A minibinder interface on a tail fiber assembly protein

The binder covers a mixed surface on a tail fiber assembly protein from Enterobacterales. Strands bearing aromatic side chains, a short helical segment and several neighbouring loops together present hydrophobic patches interspersed with charged groups.

The target sequence is: MMEFGYSKTTNAFYDMSRKDLFIEAGTWPGDVVEVEQNIADEFMQTPPSGKLRVSGDDGLPTWGDIPPPTYEQMEVVAGQQKTVLRGVADAEISWRQDAVDAGIATEEETAALSEWKKYRVLLMRVDTAKPVWPTPPGEQAS

The starting design, a helical minibinder of 80 residues, is: SYFILFIPAFYEFLIRTKDKRADKAYKLLKDKKARKVFQKAYKKYVKKYGVNAPPNKLYEFFKENKEEIMKELLKVLESQ

Co-folded model of the target and the binder:
Amino acid sequence: MMEFGYSKTTNAFYDMSRKDLFIEAGTWPGDVVEVEQNIADEFMQTPPSGKLRVSGDDGLPTWGDIPPPTYEQMEVVAGQQKTVLRGVADAEISWRQDAVDAGIATEEETAALSEWKKYRVLLMRVDTAKPVWPTPPGEQAS
Amino acid sequence: SYFILFIPAFYEFLIRTKDKRADKAYKLLKDKKARKVFQKAYKKYVKKYGVNAPPNKLYEFFKENKEEIMKELLKVLESQ
Repeated sequence: MMEFGYSKTTNAFYDMSRKDLFIEAGTWPGDVVEVEQNIADEFMQTPPSGKLRVSGDDGLPTWGDIPPPTYEQMEVVAGQQKTVLRGVADAEISWRQDAVDAGIATEEETAALSEWKKYRVLLMRVDTAKPVWPTPPGEQAS
Repeated sequence: SYFILFIPAFYEFLIRTKDKRADKAYKLLKDKKARKVFQKAYKKYVKKYGVNAPPNKLYEFFKENKEEIMKELLKVLESQ
């Protein structure tokens, strides 16, 4: 048994001795292929300049050039990012709304709640074909 | 989505750095509290590098934040 496996679906390496833990968690990809140590050693490093790890047709890792994204790929990524950012905004709103509803919100928490609600509205308006992301409340440019 | 791949990338980073605490972290793969630790870490990543950061920024983030993430994961394990 090799020490490492690679999944082209996740583009990630897995410790073969921990397979049972990942299966129990439901996070072991069905396409994991055992790889020799030299493959793991080379492709688990930080990518060389201008390269990224990609899956080859054989299901093994290789170094590919960083391609410009297609418009379709940009839309998919933007949609996923919008979903993640909405989840963050929902969480920040939820606990501040709870504080307001319980009558224990500070003035700062109430003001931040308004800013997070405004942010979430702006976020939902983002056109995933031409994304312009709003700045989350409380972030500093520097 | 980077969040779906964020967790496998962190475990890969533990392997890459030969962190002996990986065994303890693997026990938390299905733990809901541990998932919240990763959601918090991902929020910090997005705040620092933005939603469009190149993939190599993930490795830089883990290098800078591995100890903080591991500290929080170990607290979850201790609370079991």

All structures and binding effects described here are computed, not measured. At the outset, the binder's first helix lies against target Phe4, Phe13 and Met44, while its second helix and the following loop meet the target between Arg18 and Ala25. Each round alters the incumbent, the best design so far, and is judged against it. Residues belong to the binder unless assigned to the target.

1. N52T replaces a loop asparagine that has no lasting contact with the target. In silico, the substitution should leave affinity about the same, and the starting design remains the incumbent. The variant cannot be placed reliably on the target, so the contacts of Thr52 are unknown, but the outcome fits a position that contributes little.

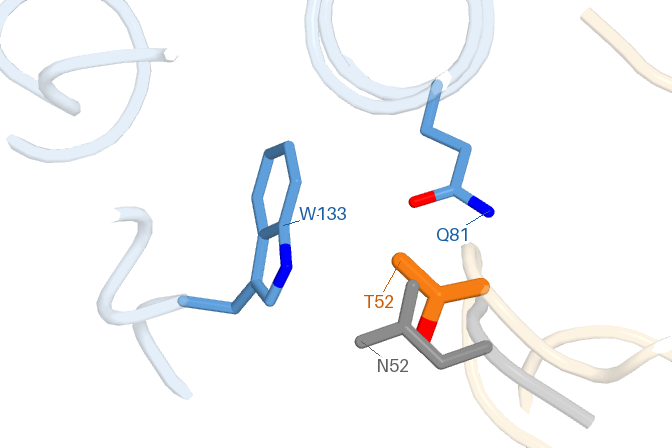
N52T is overlaid on the incumbent's pose near target Gln81 and Trp133, with the old side chain in gray, the new one in orange and target residues in blue. Here and below, any dashes link polar atoms that lie close in one sampled model; the text follows the consensus of the predictions, so the two can differ.

2. K30S changes a loop lysine that rests against target Glu24 and Ala25 and forms a salt bridge with the glutamate. Predicted binding drops, and Lys30 stays. No dependable model of the complex emerges. Serine is short and uncharged, so loss of the salt bridge is a likely cause.

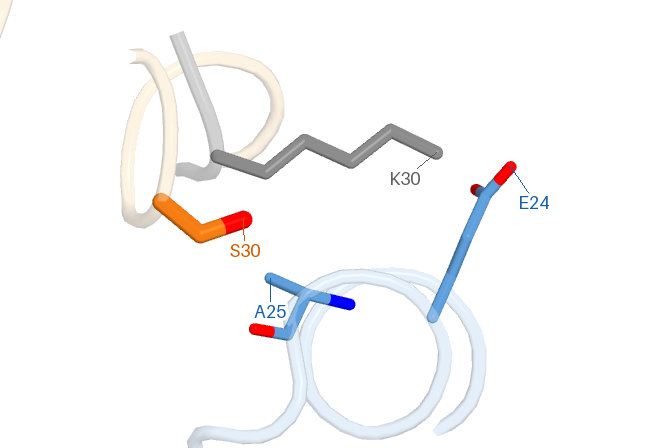
K30S is overlaid on the incumbent's pose beside target Glu24 and Ala25.

3. Y26D, K30Y and K47H are made together. Tyr26, in helix 2, lies against target Arg18 and Phe22, Lys30 pairs with target Glu24, and Lys47, in helix 3, has no regular partner. With these substitutions the modelled complex is weaker, and none is kept. Its geometry is uncertain. Losing either the aromatic packing or the charge pair could contribute, but the effects cannot be separated.

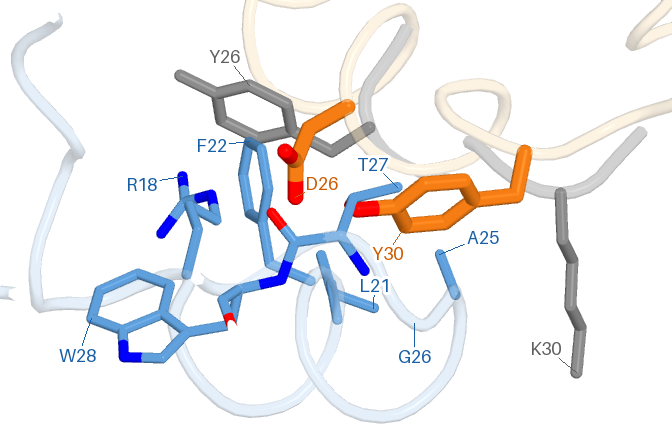
Y26D and K30Y are overlaid on the incumbent's pose near target Arg18, Leu21, Phe22 and Ala25.

4. L5I exchanges a helix 1 leucine, in contact with target Thr10, for its isomer. In silico, this should raise affinity, and the variant becomes the incumbent. Ile5 only grazes target Thr10. Elsewhere, Lys48 gains a backbone hydrogen bond with target Gln80, and Tyr59 leaves target Pro47. Branching closer to the backbone may adjust how the binder sits, since the local contact does not explain the gain.

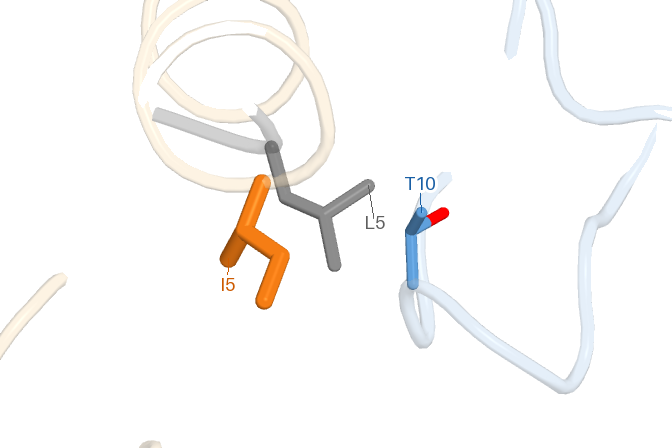
L5I is shown beside target Thr10, with the previous binder overlaid on the new pose.

5. R16G, L29W and K48F alter separate parts of the interface. Arg16, in helix 1, touches target Met44 and Thr46 and hydrogen bonds to the methionine's backbone. Leu29, in a loop, meets target Leu21 and Phe22, and Lys48, in helix 3, has its backbone bond with target Gln80. Computed binding drops sharply, and the incumbent stands. The variant has no well-defined placement. Glycine may loosen the helix while removing contacts, and tryptophan may crowd its site, though no single cause is isolated.

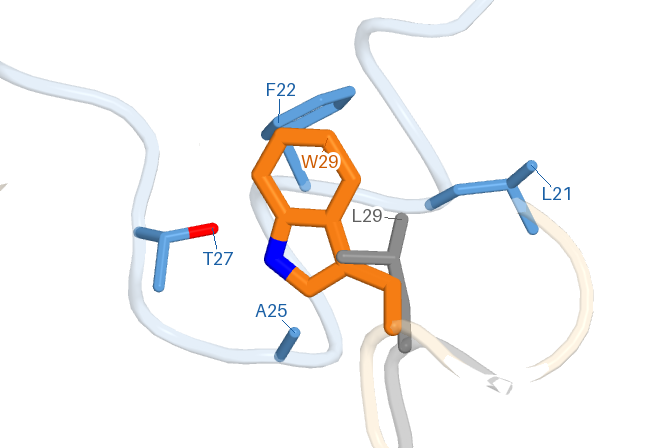
L29W is overlaid on the incumbent's pose among target Leu21, Phe22, Ala25 and Thr27.

6. P54N replaces a loop proline that lies against target Pro67 and Gln73. When it is introduced, the complex is predicted to be weaker, so the incumbent is unchanged. Asn54 merely brushes target Leu52, and the bond between Lys48 and target Gln80 disappears, while Ile4, Pro8 and Pro55 reach target Thr27, Phe22 and Asn11, respectively. In this sequence background, a more flexible loop may let the binder settle less favorably.

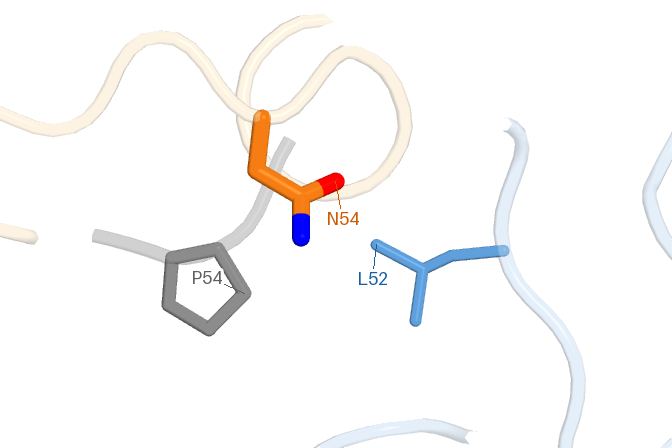
P54N is shown beside target Leu52, with the previous binder overlaid on the new pose.

7. Y11F removes the hydroxyl from a helix 1 tyrosine whose ring meets target Phe22. In silico, this should raise affinity greatly, and Phe11 is carried forward. The new ring keeps the same partner. A plausible reason is that phenylalanine preserves aromatic packing without the cost of drawing a polar group out of water.

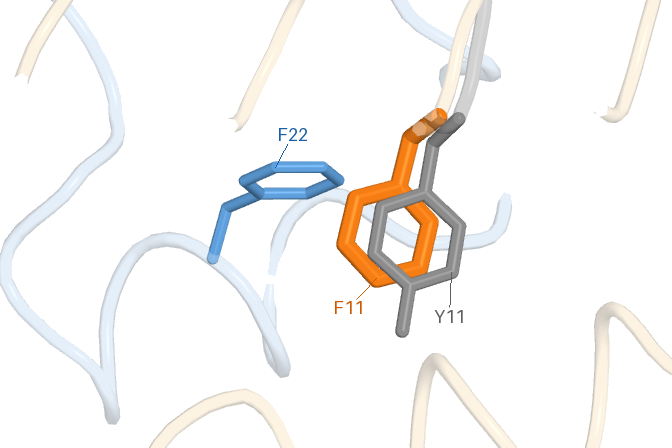
Y11F is shown beside target Phe22.

8. K47V changes a helix 3 lysine that now has a glancing contact with target Val76. Predicted binding falls steeply, and Lys47 is retained. Val47 makes a backbone hydrogen bond with target Gln80, and Pro8 gains contact with target Phe22, neither of which explains the loss. Valine's poor helix propensity or the removal of a charge may be responsible.

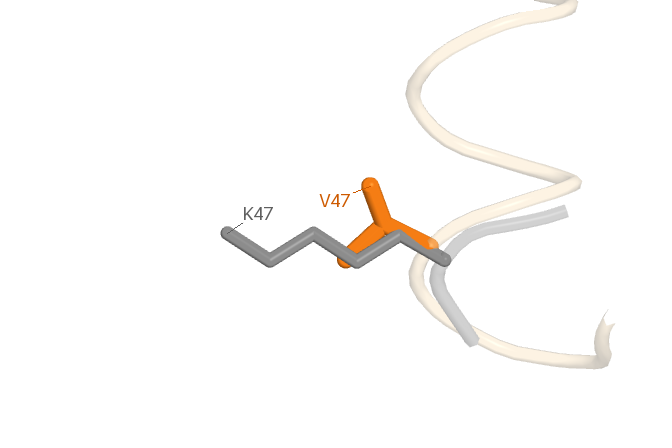
K47V is shown with no target residue near enough to be drawn.

9. E12K reverses the charge of a helix 1 glutamate that touches target Phe13 and Met44, hydrogen bonds to the backbone of the former and forms a salt bridge with target Arg53. The computed complex is far weaker, and Glu12 stays. No trustworthy arrangement is found for the variant. Lysine probably fails because its side chain cannot accept the hydrogen bond and would face another positive charge.

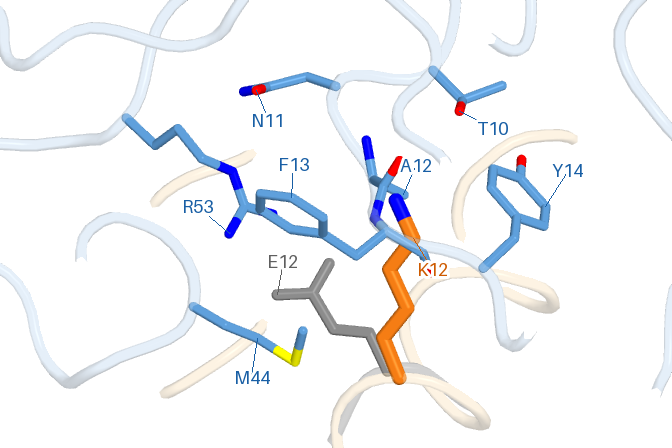
E12K is overlaid on the incumbent's pose near target Phe13, Met44 and Arg53.

10. Y26Q replaces the helix 2 tyrosine that rests on target Arg18 and Phe22. In silico, this should lower affinity considerably, and the incumbent stands. The position of the variant is unresolved. Glutamine lacks the broad, flat face with which a ring can meet both arginine and phenylalanine, which suggests that the site favors an aromatic residue and agrees with the result for aspartate in round 3.

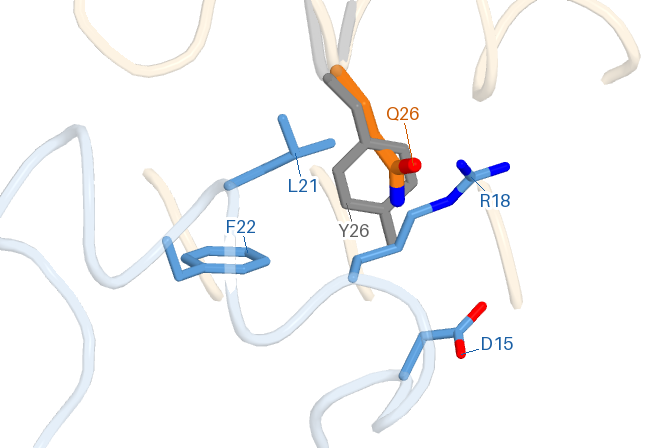
Y26Q is overlaid on the incumbent's pose among target Asp15, Arg18, Leu21 and Phe22.

11. I15L, F38Y and Q39R are combined. Ile15, in helix 1, contacts target Phe4 and Met44, whereas Phe38 and Gln39, in helix 3, have no consistent target partners. Modelled binding drops markedly, and the set is rejected. Leu15 lies against target Asp15, Glu12 loses touch with target Met44, and neither new helix 3 residue engages the target. The loss could stem from altered interface packing or from changes within the binder's own fold.

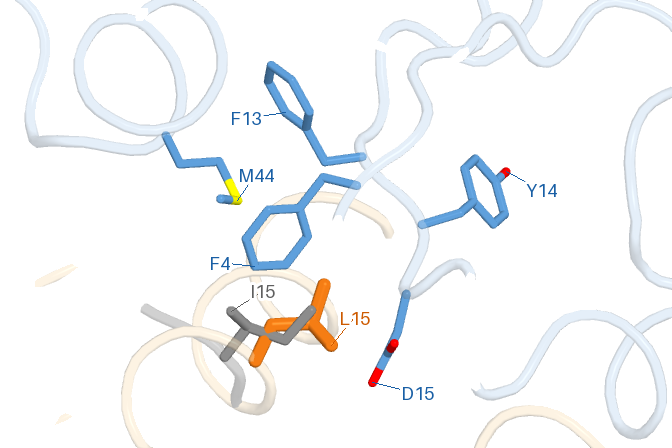
I15L is shown among target Phe4, Phe13, Tyr14, Asp15 and Met44.

12. E12L, R16W and A53H come next. Glu12 bonds to target Phe13 and Arg53, Arg16 touches target Met44 and bonds to its backbone, and Ala53, in a loop, skims target Gln73. With all three introduced, the complex is expected to be much weaker, and none is kept. The new contacts cannot be assigned. Exchanging two charged helix 1 residues for hydrophobic ones probably sacrifices their polar interactions, although each substitution's share is unknown.

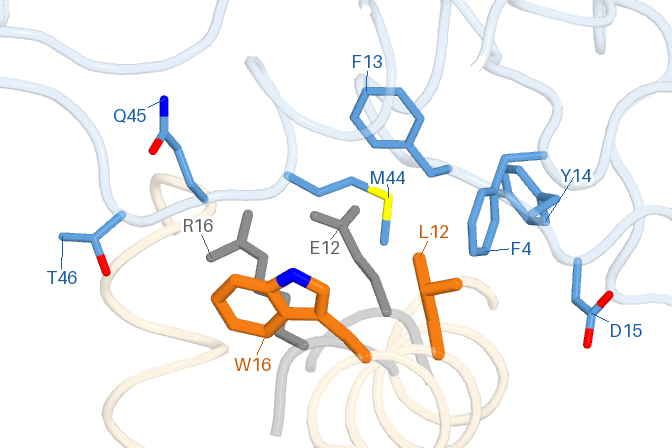
E12L and R16W are shown near target Phe4, Phe13, Met44, Gln45 and Thr46.

13. I15K puts lysine in place of the isoleucine that meets target Phe4 and Met44. In silico, this should lower affinity severely, and the incumbent is retained. The variant adopts no clear binding position. The likely difficulty is the cost of burying a charge between nonpolar side chains.

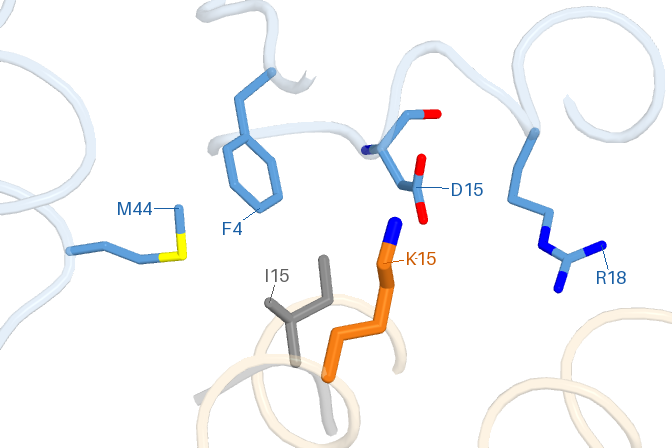
I15K is overlaid on the incumbent's pose among target Phe4, Asp15, Arg18 and Met44.

14. K30R, R35M and N56I are introduced together. Lys30 touches target Ala25 and pairs with target Glu24, Arg35 in helix 3 hydrogen bonds to the backbone of target Ala25, and Asn56 in helix 4 rests on target Leu52. Predicted binding drops by a wide margin, and the set is discarded. Arg30 preserves the salt bridge and touches target Leu21, but Met35 and Ile56 have no stable target contacts. Those lost interactions may account for the result, though a cost from the arginine is not excluded.

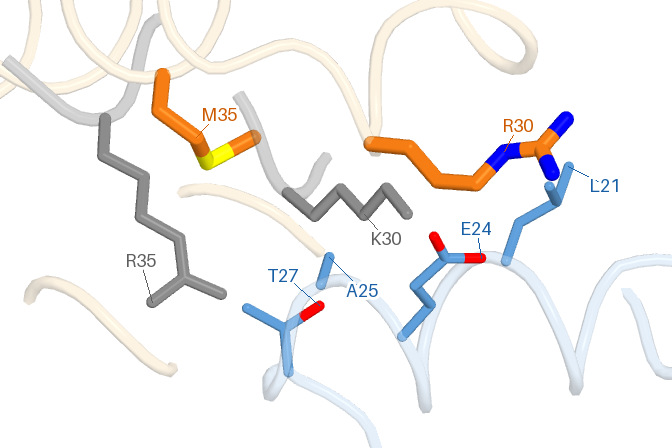
K30R and R35M are shown near target Leu21, Glu24, Ala25 and Thr27.

15. L29V shortens the loop leucine that sits against target Leu21 and Phe22. The resulting complex is computed to be far weaker, and Leu29 stays. Val29 keeps both partners, while Ile4 and Pro8 gain contact with target Thr27, and Lys30 with target Leu21. Valine may fill the space less well, a difference in fit that the list of partners would not reveal.

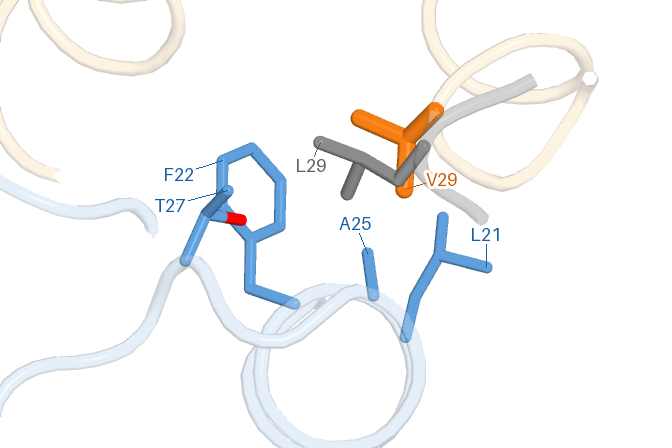
L29V is shown among target Leu21, Phe22, Ala25 and Thr27.

16. P8L, Y26Q and L29F are made at once. Pro8, in helix 1, contacts target Thr10 and Tyr14, Tyr26 meets target Arg18 and Phe22, and Leu29 meets target Leu21 and Phe22. In silico, the combination should lower affinity greatly, and the incumbent stands. No reliable complex is obtained. Y26Q was very costly alone and may suffice as an explanation, so little can be concluded about the other two.

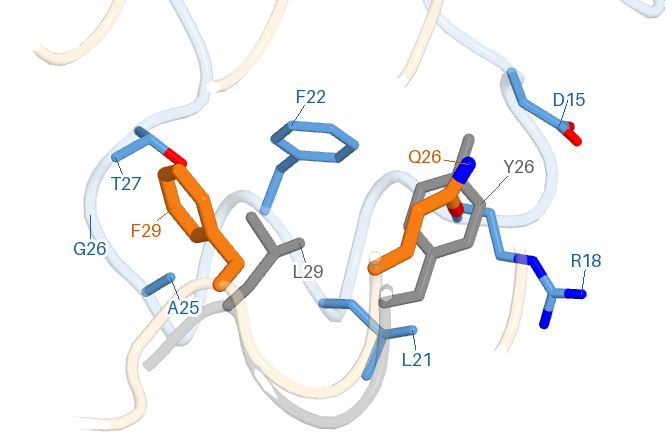
Y26Q and L29F are overlaid on the incumbent's pose near target Arg18, Leu21, Phe22 and Ala25.

17. I4N, I15L and P54N are combined. Ile4, in helix 1, lightly touches target Thr10, Ile15 contacts target Phe4 and Met44, and Pro54 rests on target Pro67. Predicted binding rises, and all three are carried forward. Asn4 still only grazes target Thr10, Leu15 lies against target Phe4, Tyr14 and Asp15, and Asn54 brushes target Leu52 and Ile66. Pro55 gains contact with target Leu52 and Asn56 bonds to the backbone of target Lys51, while Arg35 loses its bond to target Ala25. The gain may reflect a joint reseating of helices 1 and 4. Because P54N fared worse alone, as did I15L in other company, the benefit is attributable only to the combination.

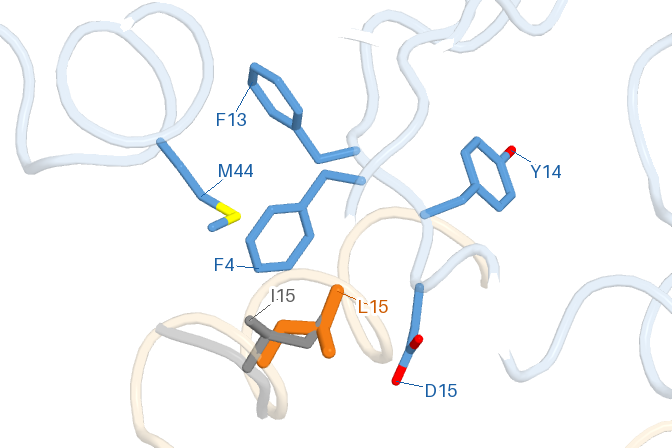
I15L is shown with target Phe4, Phe13, Tyr14, Asp15 and Met44.

The best design overall is that of round 17, which carries I4N, L5I, Y11F, I15L and P54N. It is predicted to bind far better than the starting design, and its interface is modelled with confidence.

Its sequence is: SYFNIFIPAFFEFLLRTKDKRADKAYKLLKDKKARKVFQKAYKKYVKKYGVNANPNKLYEFFKENKEEIMKELLKVLESQ

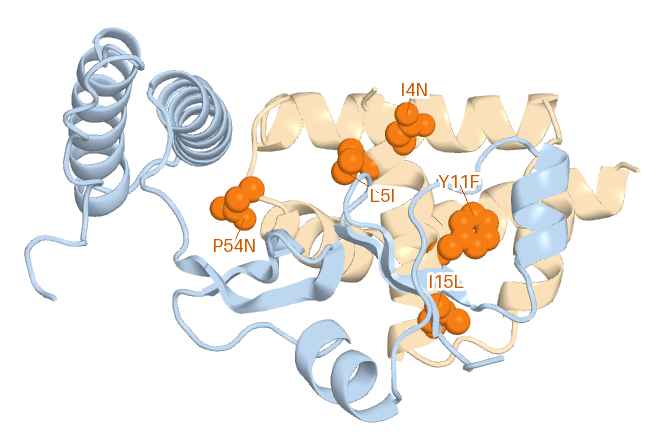
The whole final complex is shown with the target in pale blue, the binder in pale orange and the side chains that differ from the start as orange spheres.

The predictions favor a binder that surrounds target Phe22 with well-fitted hydrophobic groups: phenylalanine in preference to tyrosine at position 11, an aromatic ring at 26 and leucine at 29. Against the target's strands, they favor glutamate at 12, which engages both target Arg53 and the backbone of target Phe13, and an aliphatic residue at 15 beside target Phe4, with the choice between isoleucine and leucine apparently depending on context.

Around this centre, the best model pairs Lys30 with target Glu24 and Asp23 with target Arg18, and sets Arg16 against target Met44, although Asp23 is never varied and Arg16 never alone. Pro8 covers target Thr10 and Tyr14, Lys47 and Lys48 make backbone bonds with target Gln80, and Pro55 and Asn56 meet target Leu52. Isoleucine is preferred to leucine at 5. The changes that the predictions most clearly disfavor are a positive charge at 12 or 15, loss of the ring at 26, valine at 29 or 47, and removal of the charge at 30.